Designing a minibinder for a DUF2750 domain-containing protein from Methylomonas koyamae

Target sequence: MRYQPHRDEIAAVPEMSDDERLEYFLYRVFETDEVWCLKDAGQPVIRDVAGRETLPVWPYKIFAEAAATGDWEGLQPVPESVDYFTYQTLNRAAGQEVTLEIMPRGSAPGCLIAPQRLFGMLENMMESRDYTVGD

Starting binder: NKVRRLIKLFATVIDDLENGPDESDKMKEDDLELMEKILKFLKDDPSYPELKKMYEEVKKKVNQ

This is the structural model for those sequences.
Amino acid sequence: MRYQPHRDEIAAVPEMSDDERLEYFLYRVFETDEVWCLKDAGQPVIRDVAGRETLPVWPYKIFAEAAATGDWEGLQPVPESVDYFTYQTLNRAAGQEVTLEIMPRGSAPGCLIAPQRLFGMLENMMESRDYTVGD
Amino acid sequence: NKVRRLIKLFATVIDDLENGPDESDKMKEDDLELMEKILKFLKDDPSYPELKKMYEEVKKKVNQ
Repeated sequence: MRYQPHRDEIAAVPEMSDDERLEYFLYRVFETDEVWCLKDAGQPVIRDVAGRETLPVWPYKIFAEAAATGDWEGLQPVPESVDYFTYQTLNRAAGQEVTLEIMPRGSAPGCLIAPQRLFGMLENMMESRDYTVGD
Repeated sequence: NKVRRLIKLFATVIDDLENGPDESDKMKEDDLELMEKILKFLKDDPSYPELKKMYEEVKKKVNQ
């Protein structure tokens, strides 16, 4: 069974600020160990937000599925582990000067964040978990 | 610890290359490069010889 958000979380998504989206995303991907993107022919989709190329990502499959409309209709949600996302996907985005777009909804953009900043946040969370798990 | 995470990531990348969804040739090459970076980080770790062997085996399969 795939991880699912509670109904109250789903209802809250449209009202989240950018900071709330980022915080929600970080906690949920760390909890589930899944980062969802949409792929076209084996490539993660990239879109333009205000002249900036962005990589959209979601913390749950159902959110990515809901976003798969219009130009993205029929694209398949694909998960990545947090480690793969952090060490491969974010490094690729940094090298390509692609910005991360956290949880876009319909035509509204998600929270935009530089891949280098998101990398640091995720790696810090991994290090904190390492110390607590080692107990 | 970071060593354990990178070994787990290494195994995940191998599984993705052998059994995962379709990836472009560029993404496959990027995955092999990630494995090389992990091997460099782990070159003094006791697991290095086994990881290196696993890398060479998957690299041959990808390049067929």

The structures and binding effects described here are all inferred by computation, not observed in experiments.

1. Q: Is my colleague right that changing binder leucine 6 to phenylalanine and aspartate 22 to tyrosine weakens predicted binding? A: No, it is predicted to strengthen, and this mutant becomes the running best. Phe6 rests against target Tyr87 as leucine did, and may suit that aromatic neighbour better. Tyr22 finds no lasting partner, while binder Arg5 gains a salt bridge to target Asp83. Neither replacement can be credited alone.

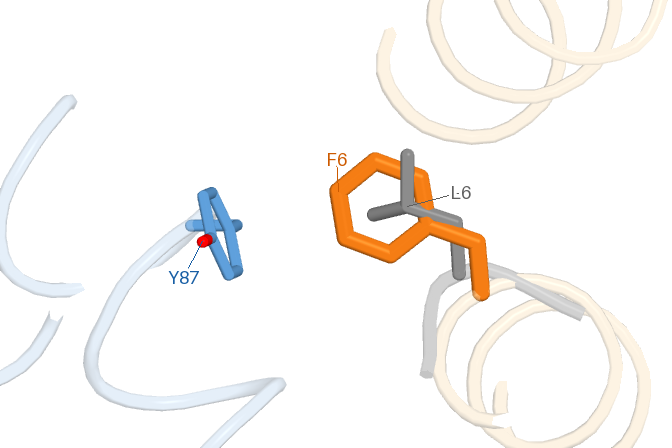
Binder leucine 6 to phenylalanine beside target Tyr87, with the old side chain gray, the new one orange and the target's residues blue. These views use one predicted model apiece and draw its polar contacts as dashes; the text goes by what most predictions agree on, which may be fewer bonds.

2. Q: Is the mutant taking binder methionine 27 to glutamine expected to bind worse? A: Yes, worse. Methionine only grazes target Gly42 and Gln43, and glutamine holds no steady contact. Binder Glu23 and Asp31 also lose their packing against target Gln43 and Tyr84, respectively, so the cost may be indirect.

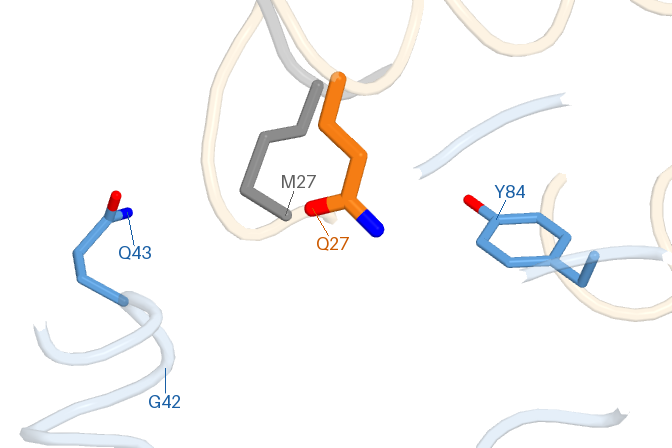
Binder methionine 27 to glutamine, with target Gly42, Gln43 and Tyr84.

3. Q: Does changing binder glutamate 23 to histidine and aspartate 31 to leucine improve predicted binding? A: No, it is a large regression, with no reliable bound arrangement. Asp31, on the second helix, hydrogen-bonds to target Tyr84 and Gln88, which a leucine side chain cannot do. That is a plausible cause, though Glu23's packing against target Gly42 and Gln43 is also at stake.

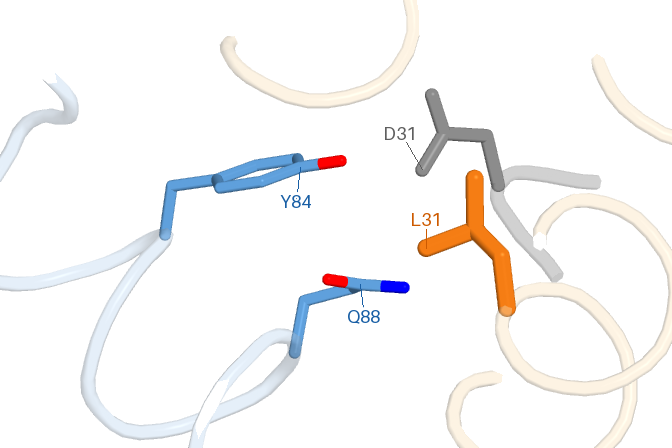
Binder aspartate 31 to leucine, with target Tyr84 and Gln88.

4. Q: With binder leucine 34 to threonine, is modelled binding tightened or loosened? A: Greatly loosened, by the look of it. Leucine lies against target Tyr84, Tyr87 and Gln88, whereas the mutant cannot be placed with confidence. Threonine is probably too short and polar to fill that space.

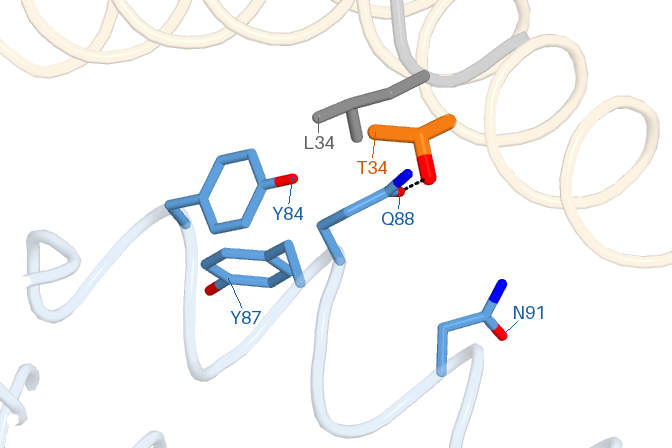
Binder leucine 34 to threonine, with target Tyr84, Tyr87 and Gln88.

5. Q: Can you tell me whether changing binder arginine 5 to methionine and leucine 9 to valine damages the interface? A: Yes, predicted binding suffers badly, and no dependable complex emerges. Arg5 forms salt bridges with target Asp83 and Asp130, and Leu9 sits against target Asp83 and Tyr84. Methionine removes the charge and valine shortens the reach; either could be responsible.

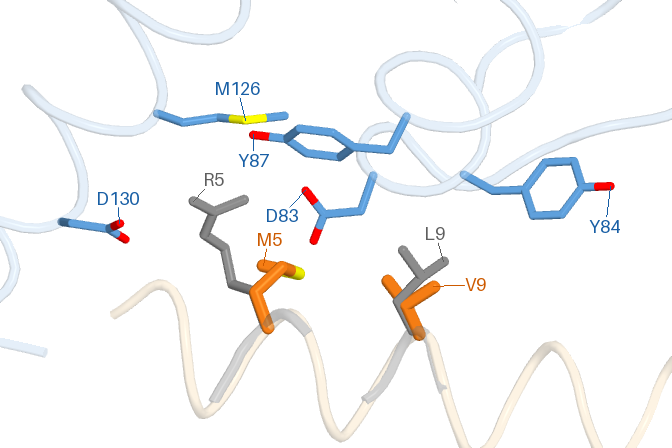
Binder arginine 5 to methionine and leucine 9 to valine, overlaid on the earlier pose near target Asp83, Tyr84 and Asp130.

6. Q: Would changing binder threonine 12 to glutamate tighten or loosen the grip? A: Tighten it, the prediction says, making this the running best. Threonine has no stable partner, but the longer glutamate hydrogen-bonds to target Ser81, and binder Lys8 gains a salt bridge to target Asp33. These gains apparently outweigh Glu12's closeness to that same negative aspartate and the loss of binder Lys2's bridge to target Glu123.

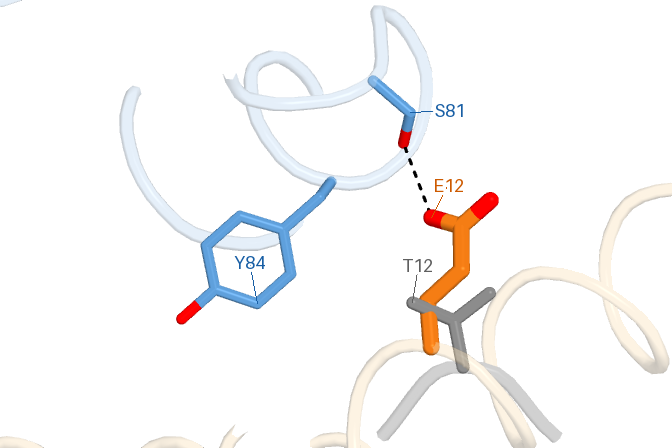
Binder threonine 12 to glutamate, with target Ser81 and Tyr84.

7. Q: My colleague expects poorer binding from binder phenylalanine 6 to glutamate; do you agree? A: Yes, it is predicted to be far poorer. Contact with target Tyr87 disappears, the binder shifts, and its Asp30 loses hold of target Gln88 and Arg92. A charged side chain seems a poor substitute for a nonpolar one against the tyrosine ring.

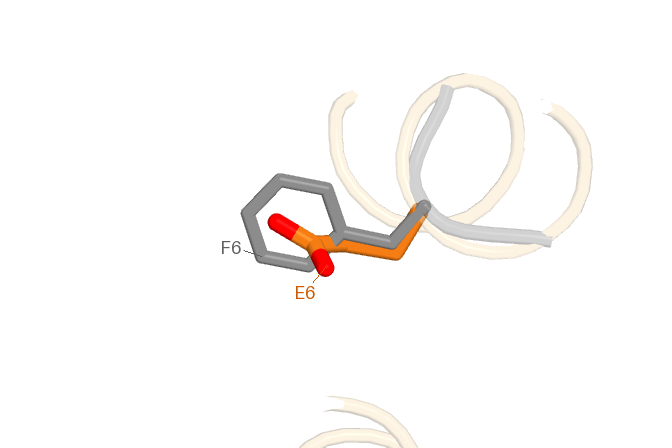
Binder phenylalanine 6 to glutamate, with the two designs overlaid.

8. Q: Is the mutant taking binder leucine 9 to glutamine predicted to bind worse? A: Yes, worse. Glutamine still touches target Asp83 and Tyr84 and adds a hydrogen bond to Gln88. But the binder moves, separating its Arg5 from target Met126 and its Phe6 from target Tyr87. The new bond apparently fails to repay those losses.

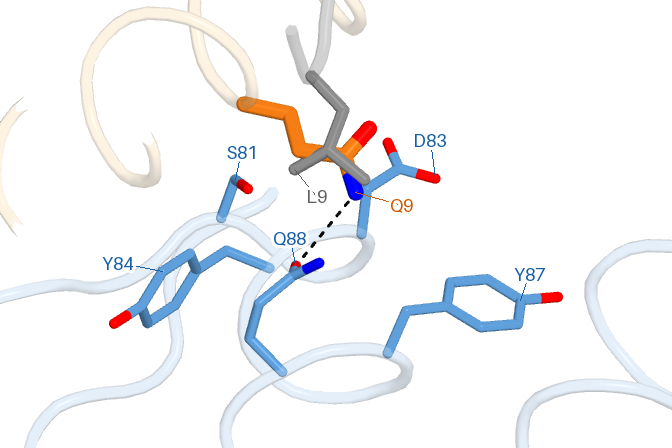
Binder leucine 9 to glutamine, with target Asp83, Tyr84 and Gln88.

9. Q: Is binder glutamate 23 to methionine an improvement? A: No, computed binding is about the same, and the running best stands. This loop glutamate only brushes target Gln43, and methionine settles against nothing on the target, so there seems little to lose or gain.

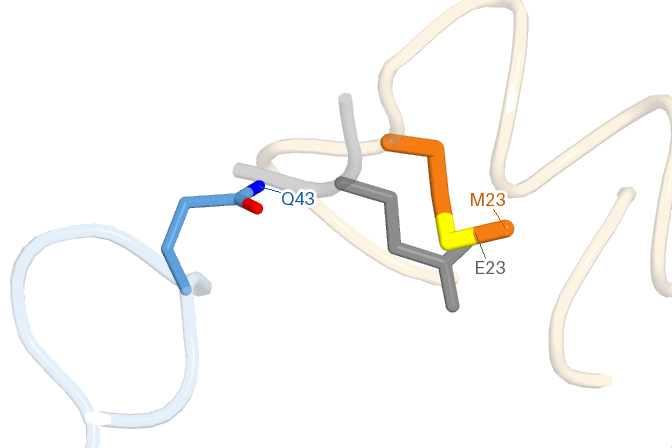
Binder glutamate 23 to methionine, with target Gln43.

10. Q: With binder leucine 9 to threonine, tyrosine 22 to histidine, methionine 27 to isoleucine and leucine 34 to methionine, is predicted binding tightened or loosened? A: Sharply loosened, leaving the binder's placement uncertain. In the running best, Leu9 meets target Asp83 and Tyr84, Tyr22 now meets target Ala41 and Gly42, and Leu34 meets target Gln88. Earlier single replacements make the leucines the likeliest culprits.

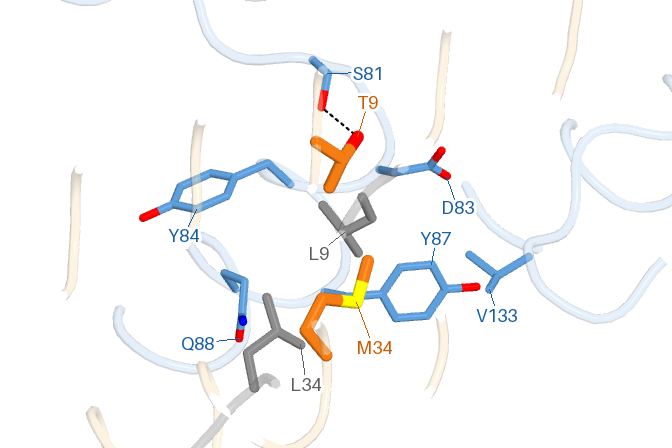
Binder leucine 9 to threonine and leucine 34 to methionine, with target Asp83, Tyr84, Tyr87 and Gln88.

11. Q: Could you say whether binder leucine 9 to phenylalanine harms the interface? A: Yes, binding is expected to suffer greatly. The ring keeps contact with target Asp83 and Tyr84 and reaches Gln88, but the binder shifts, and its Arg5 and Phe6 leave target Met126 and Tyr87. Glutamine does much the same, suggesting that position 9 needs leucine's shape as well as its nonpolar character.

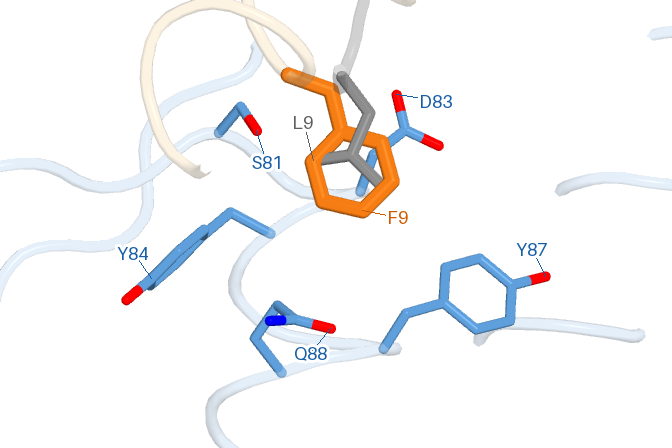
Binder leucine 9 to phenylalanine, with target Asp83, Tyr84 and Gln88.

12. Q: Would changing binder arginine 5 to tyrosine, valine 13 to asparagine, tyrosine 22 to glutamine and glutamate 23 to arginine tighten or loosen the modelled grip? A: Loosen it severely, with no convincing fit. Tyrosine cannot reproduce Arg5's salt bridges to target Asp83 and Asp130, and asparagine puts a polar group where Val13 meets target Tyr84. Both may matter, as may the loop replacements.

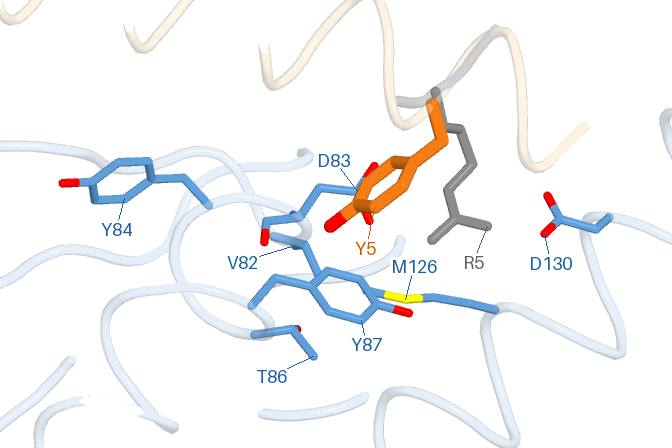
Binder arginine 5 to tyrosine, overlaid on the earlier pose near target Asp83, Met126 and Asp130.

13. Q: Is it true, as my colleague thinks, that changing binder asparagine 1 to serine and aspartate 16 to phenylalanine weakens predicted binding? A: No, it is comparable, and the running best stays. Ser1 hydrogen-bonds to target Asp135, and Phe16 leans on target Tyr84, which aspartate hardly reaches. The contacts do not explain why no gain follows.

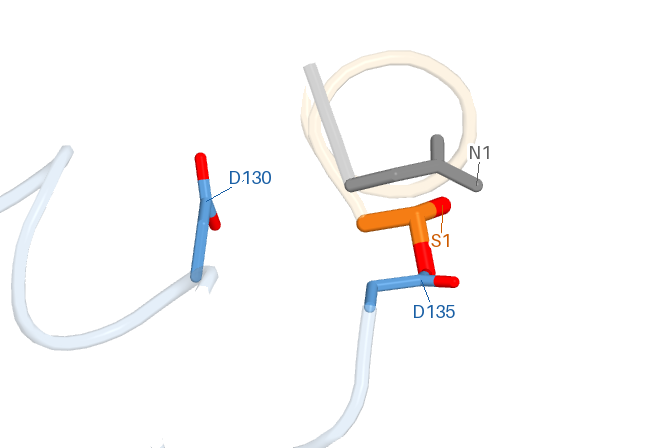
Binder asparagine 1 to serine, with target Asp130 and Asp135.

14. Q: Is the mutant taking binder lysine 2 to glycine, arginine 5 to lysine, leucine 9 to valine and methionine 27 to glycine expected to bind worse? A: Yes, far worse, and it finds no trustworthy position. Lysine keeps Arg5's charge but may not span target Asp83 and Asp130. Valine alters the sensitive position 9, and glycines may destabilize both helices. These effects cannot be separated.

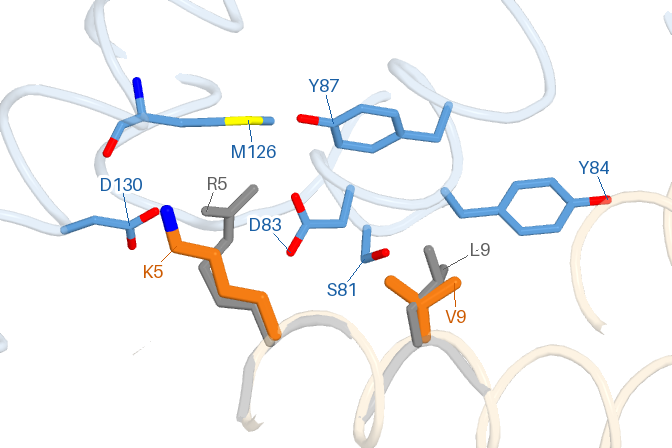
Binder arginine 5 to lysine and leucine 9 to valine, overlaid on the earlier pose near target Asp83, Tyr84 and Asp130.

15. Q: Does changing binder phenylalanine 6 to valine and aspartate 30 to glutamate represent an improvement? A: No, a large predicted regression. The binder shifts, yet Glu30 preserves the backbone hydrogen bond to target Gln88 and the salt bridge to Arg92. The smaller Val6 loses target Tyr87, making it the likelier cause.

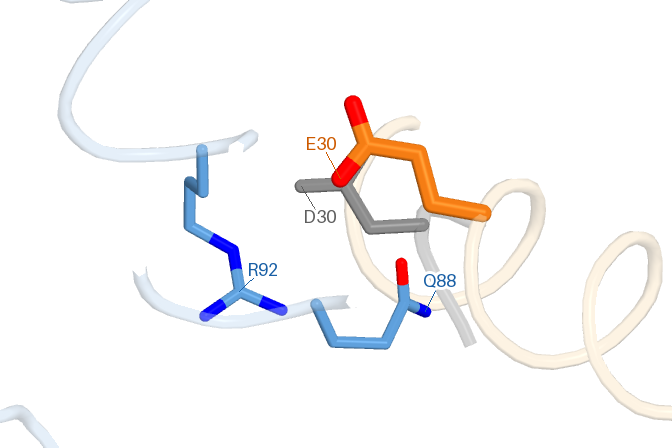
Binder aspartate 30 to glutamate, with target Gln88 and Arg92.

16. Q: With binder valine 13 to tyrosine and leucine 34 to histidine, is computed binding tightened or loosened? A: Much loosened, with no clear way to dock. Val13 and Leu34 present nonpolar surfaces to target Tyr84 and Gln88, respectively. Tyrosine may crowd the first site, and histidine may be too polar for the second.

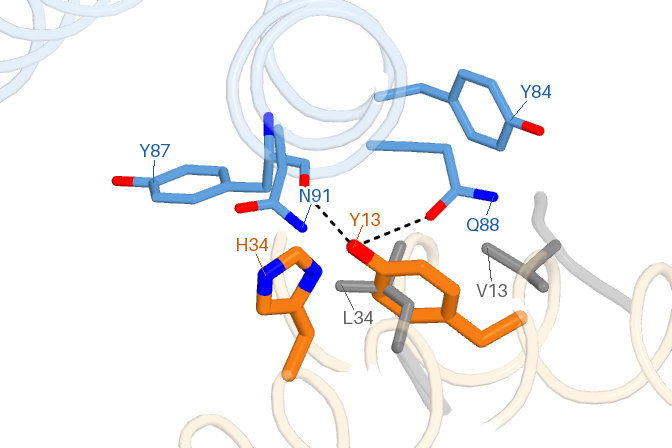
Binder valine 13 to tyrosine and leucine 34 to histidine, with target Tyr84, Tyr87 and Gln88.

17. Q: Can you tell me whether changing binder asparagine 1 to serine, aspartate 16 to phenylalanine, glycine 20 to aspartate and methionine 27 to glutamine damages the interface? A: No, predicted binding benefits, and all four enter the running best. Ser1's backbone bonds to target Asp135, Phe16 meets target Tyr84, and both Gln27 and the backbone of binder Tyr22 hydrogen-bond to target Gln43. Asp20 has no steady partner. The first two replacements are neutral as a pair and Gln27 alone hurts an earlier design, so the gain may depend on the combination.

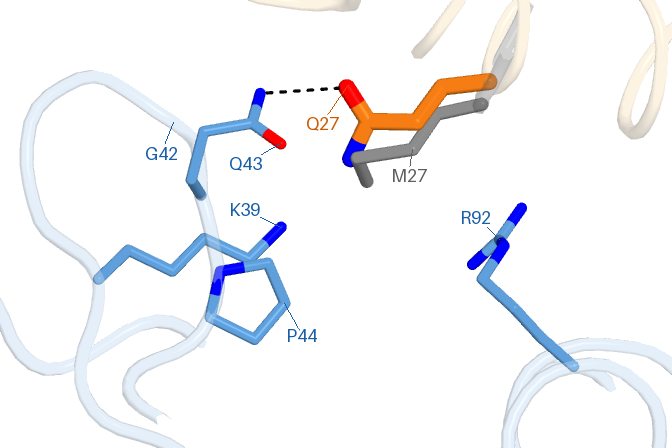
Binder methionine 27 to glutamine, with target Gly42, Gln43 and Pro44.

18. Q: Would changing binder valine 13 to leucine, tyrosine 22 to isoleucine, aspartate 31 to glycine and lysine 37 to leucine tighten or loosen the predicted grip? A: Loosen it greatly. Leu13 still meets target Tyr84, and position 37 remains uninvolved. The damage probably comes from Ile22 losing target Ala41, Gly42 and Gln43, from Gly31 losing the hydrogen bonds to target Tyr84 and Gln88, or from both.

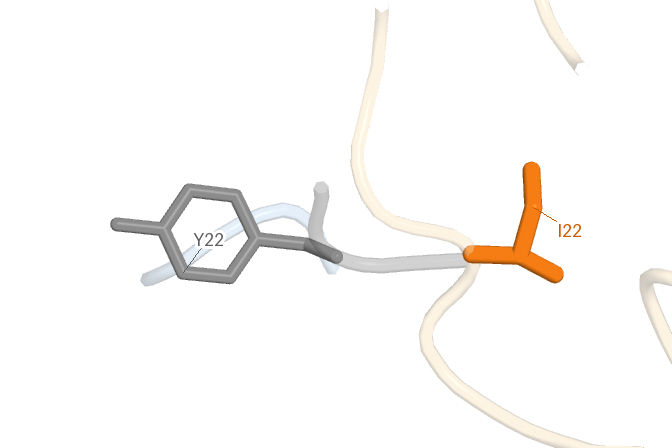
Binder tyrosine 22 to isoleucine, with the two designs overlaid.

19. Q: Is my colleague right to expect poorer binding from binder glutamate 12 to histidine and tyrosine 22 to histidine? A: Yes, the prediction agrees. His22 retains tyrosine's contacts with target Ala41, Gly42 and Gln43. His12 trades hydrogen bonds to target Ser81 for packing against Tyr84, which is the more probable source of the loss.

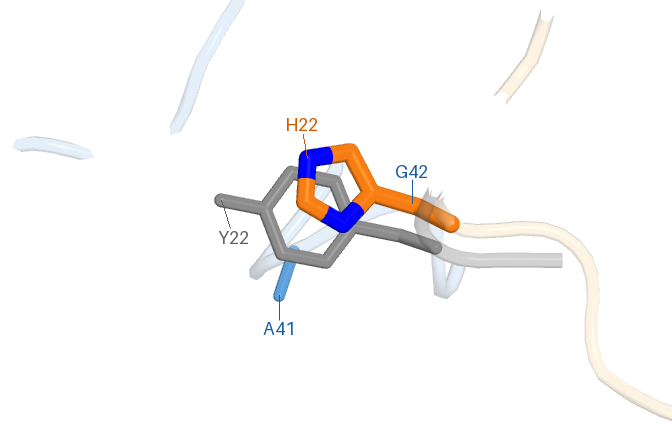
Binder tyrosine 22 to histidine, with target Ala41 and Gly42.

The overall best is mutant 17, predicted to bind far better than the start, with a confidently modelled interface. It carries Phe6 and Tyr22 from mutant 1, Glu12 from mutant 6, and its own Ser1, Phe16, Asp20 and Gln27.

Final binder: SKVRRFIKLFAEVIDFLENDPYESDKQKEDDLELMEKILKFLKDDPSYPELKKMYEEVKKKVNQ

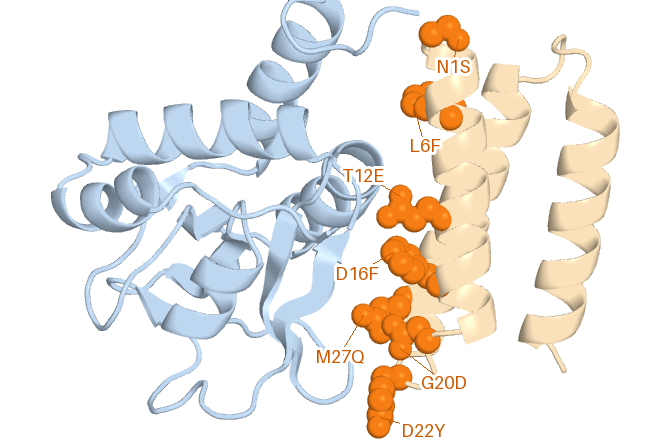
The whole final complex, with the target pale blue, the binder pale orange and side chains that differ from the start as orange spheres.

The predictions favor a binder that covers target Tyr84 and Tyr87 with nonpolar side chains of fitting size: phenylalanine at 6, leucines at 9 and 34, and probably valine at 13. Around these they favor polar partners: binder Arg5 for target Asp83, Glu12 for target Ser81, an acidic residue at 30 for target Arg92, and Asp31 for target Tyr84 and Gln88. A ring at binder position 22 appears to suit the target loop from Ala41 to Gln43, while Gln27 seems useful only in context.

They disfavor glutamate or valine at binder position 6, a reshaped side chain at 9, a small polar one at 34, and combinations that remove Arg5 or Asp31. An added contact appears to be worth little if it shifts the binder away from those it already has.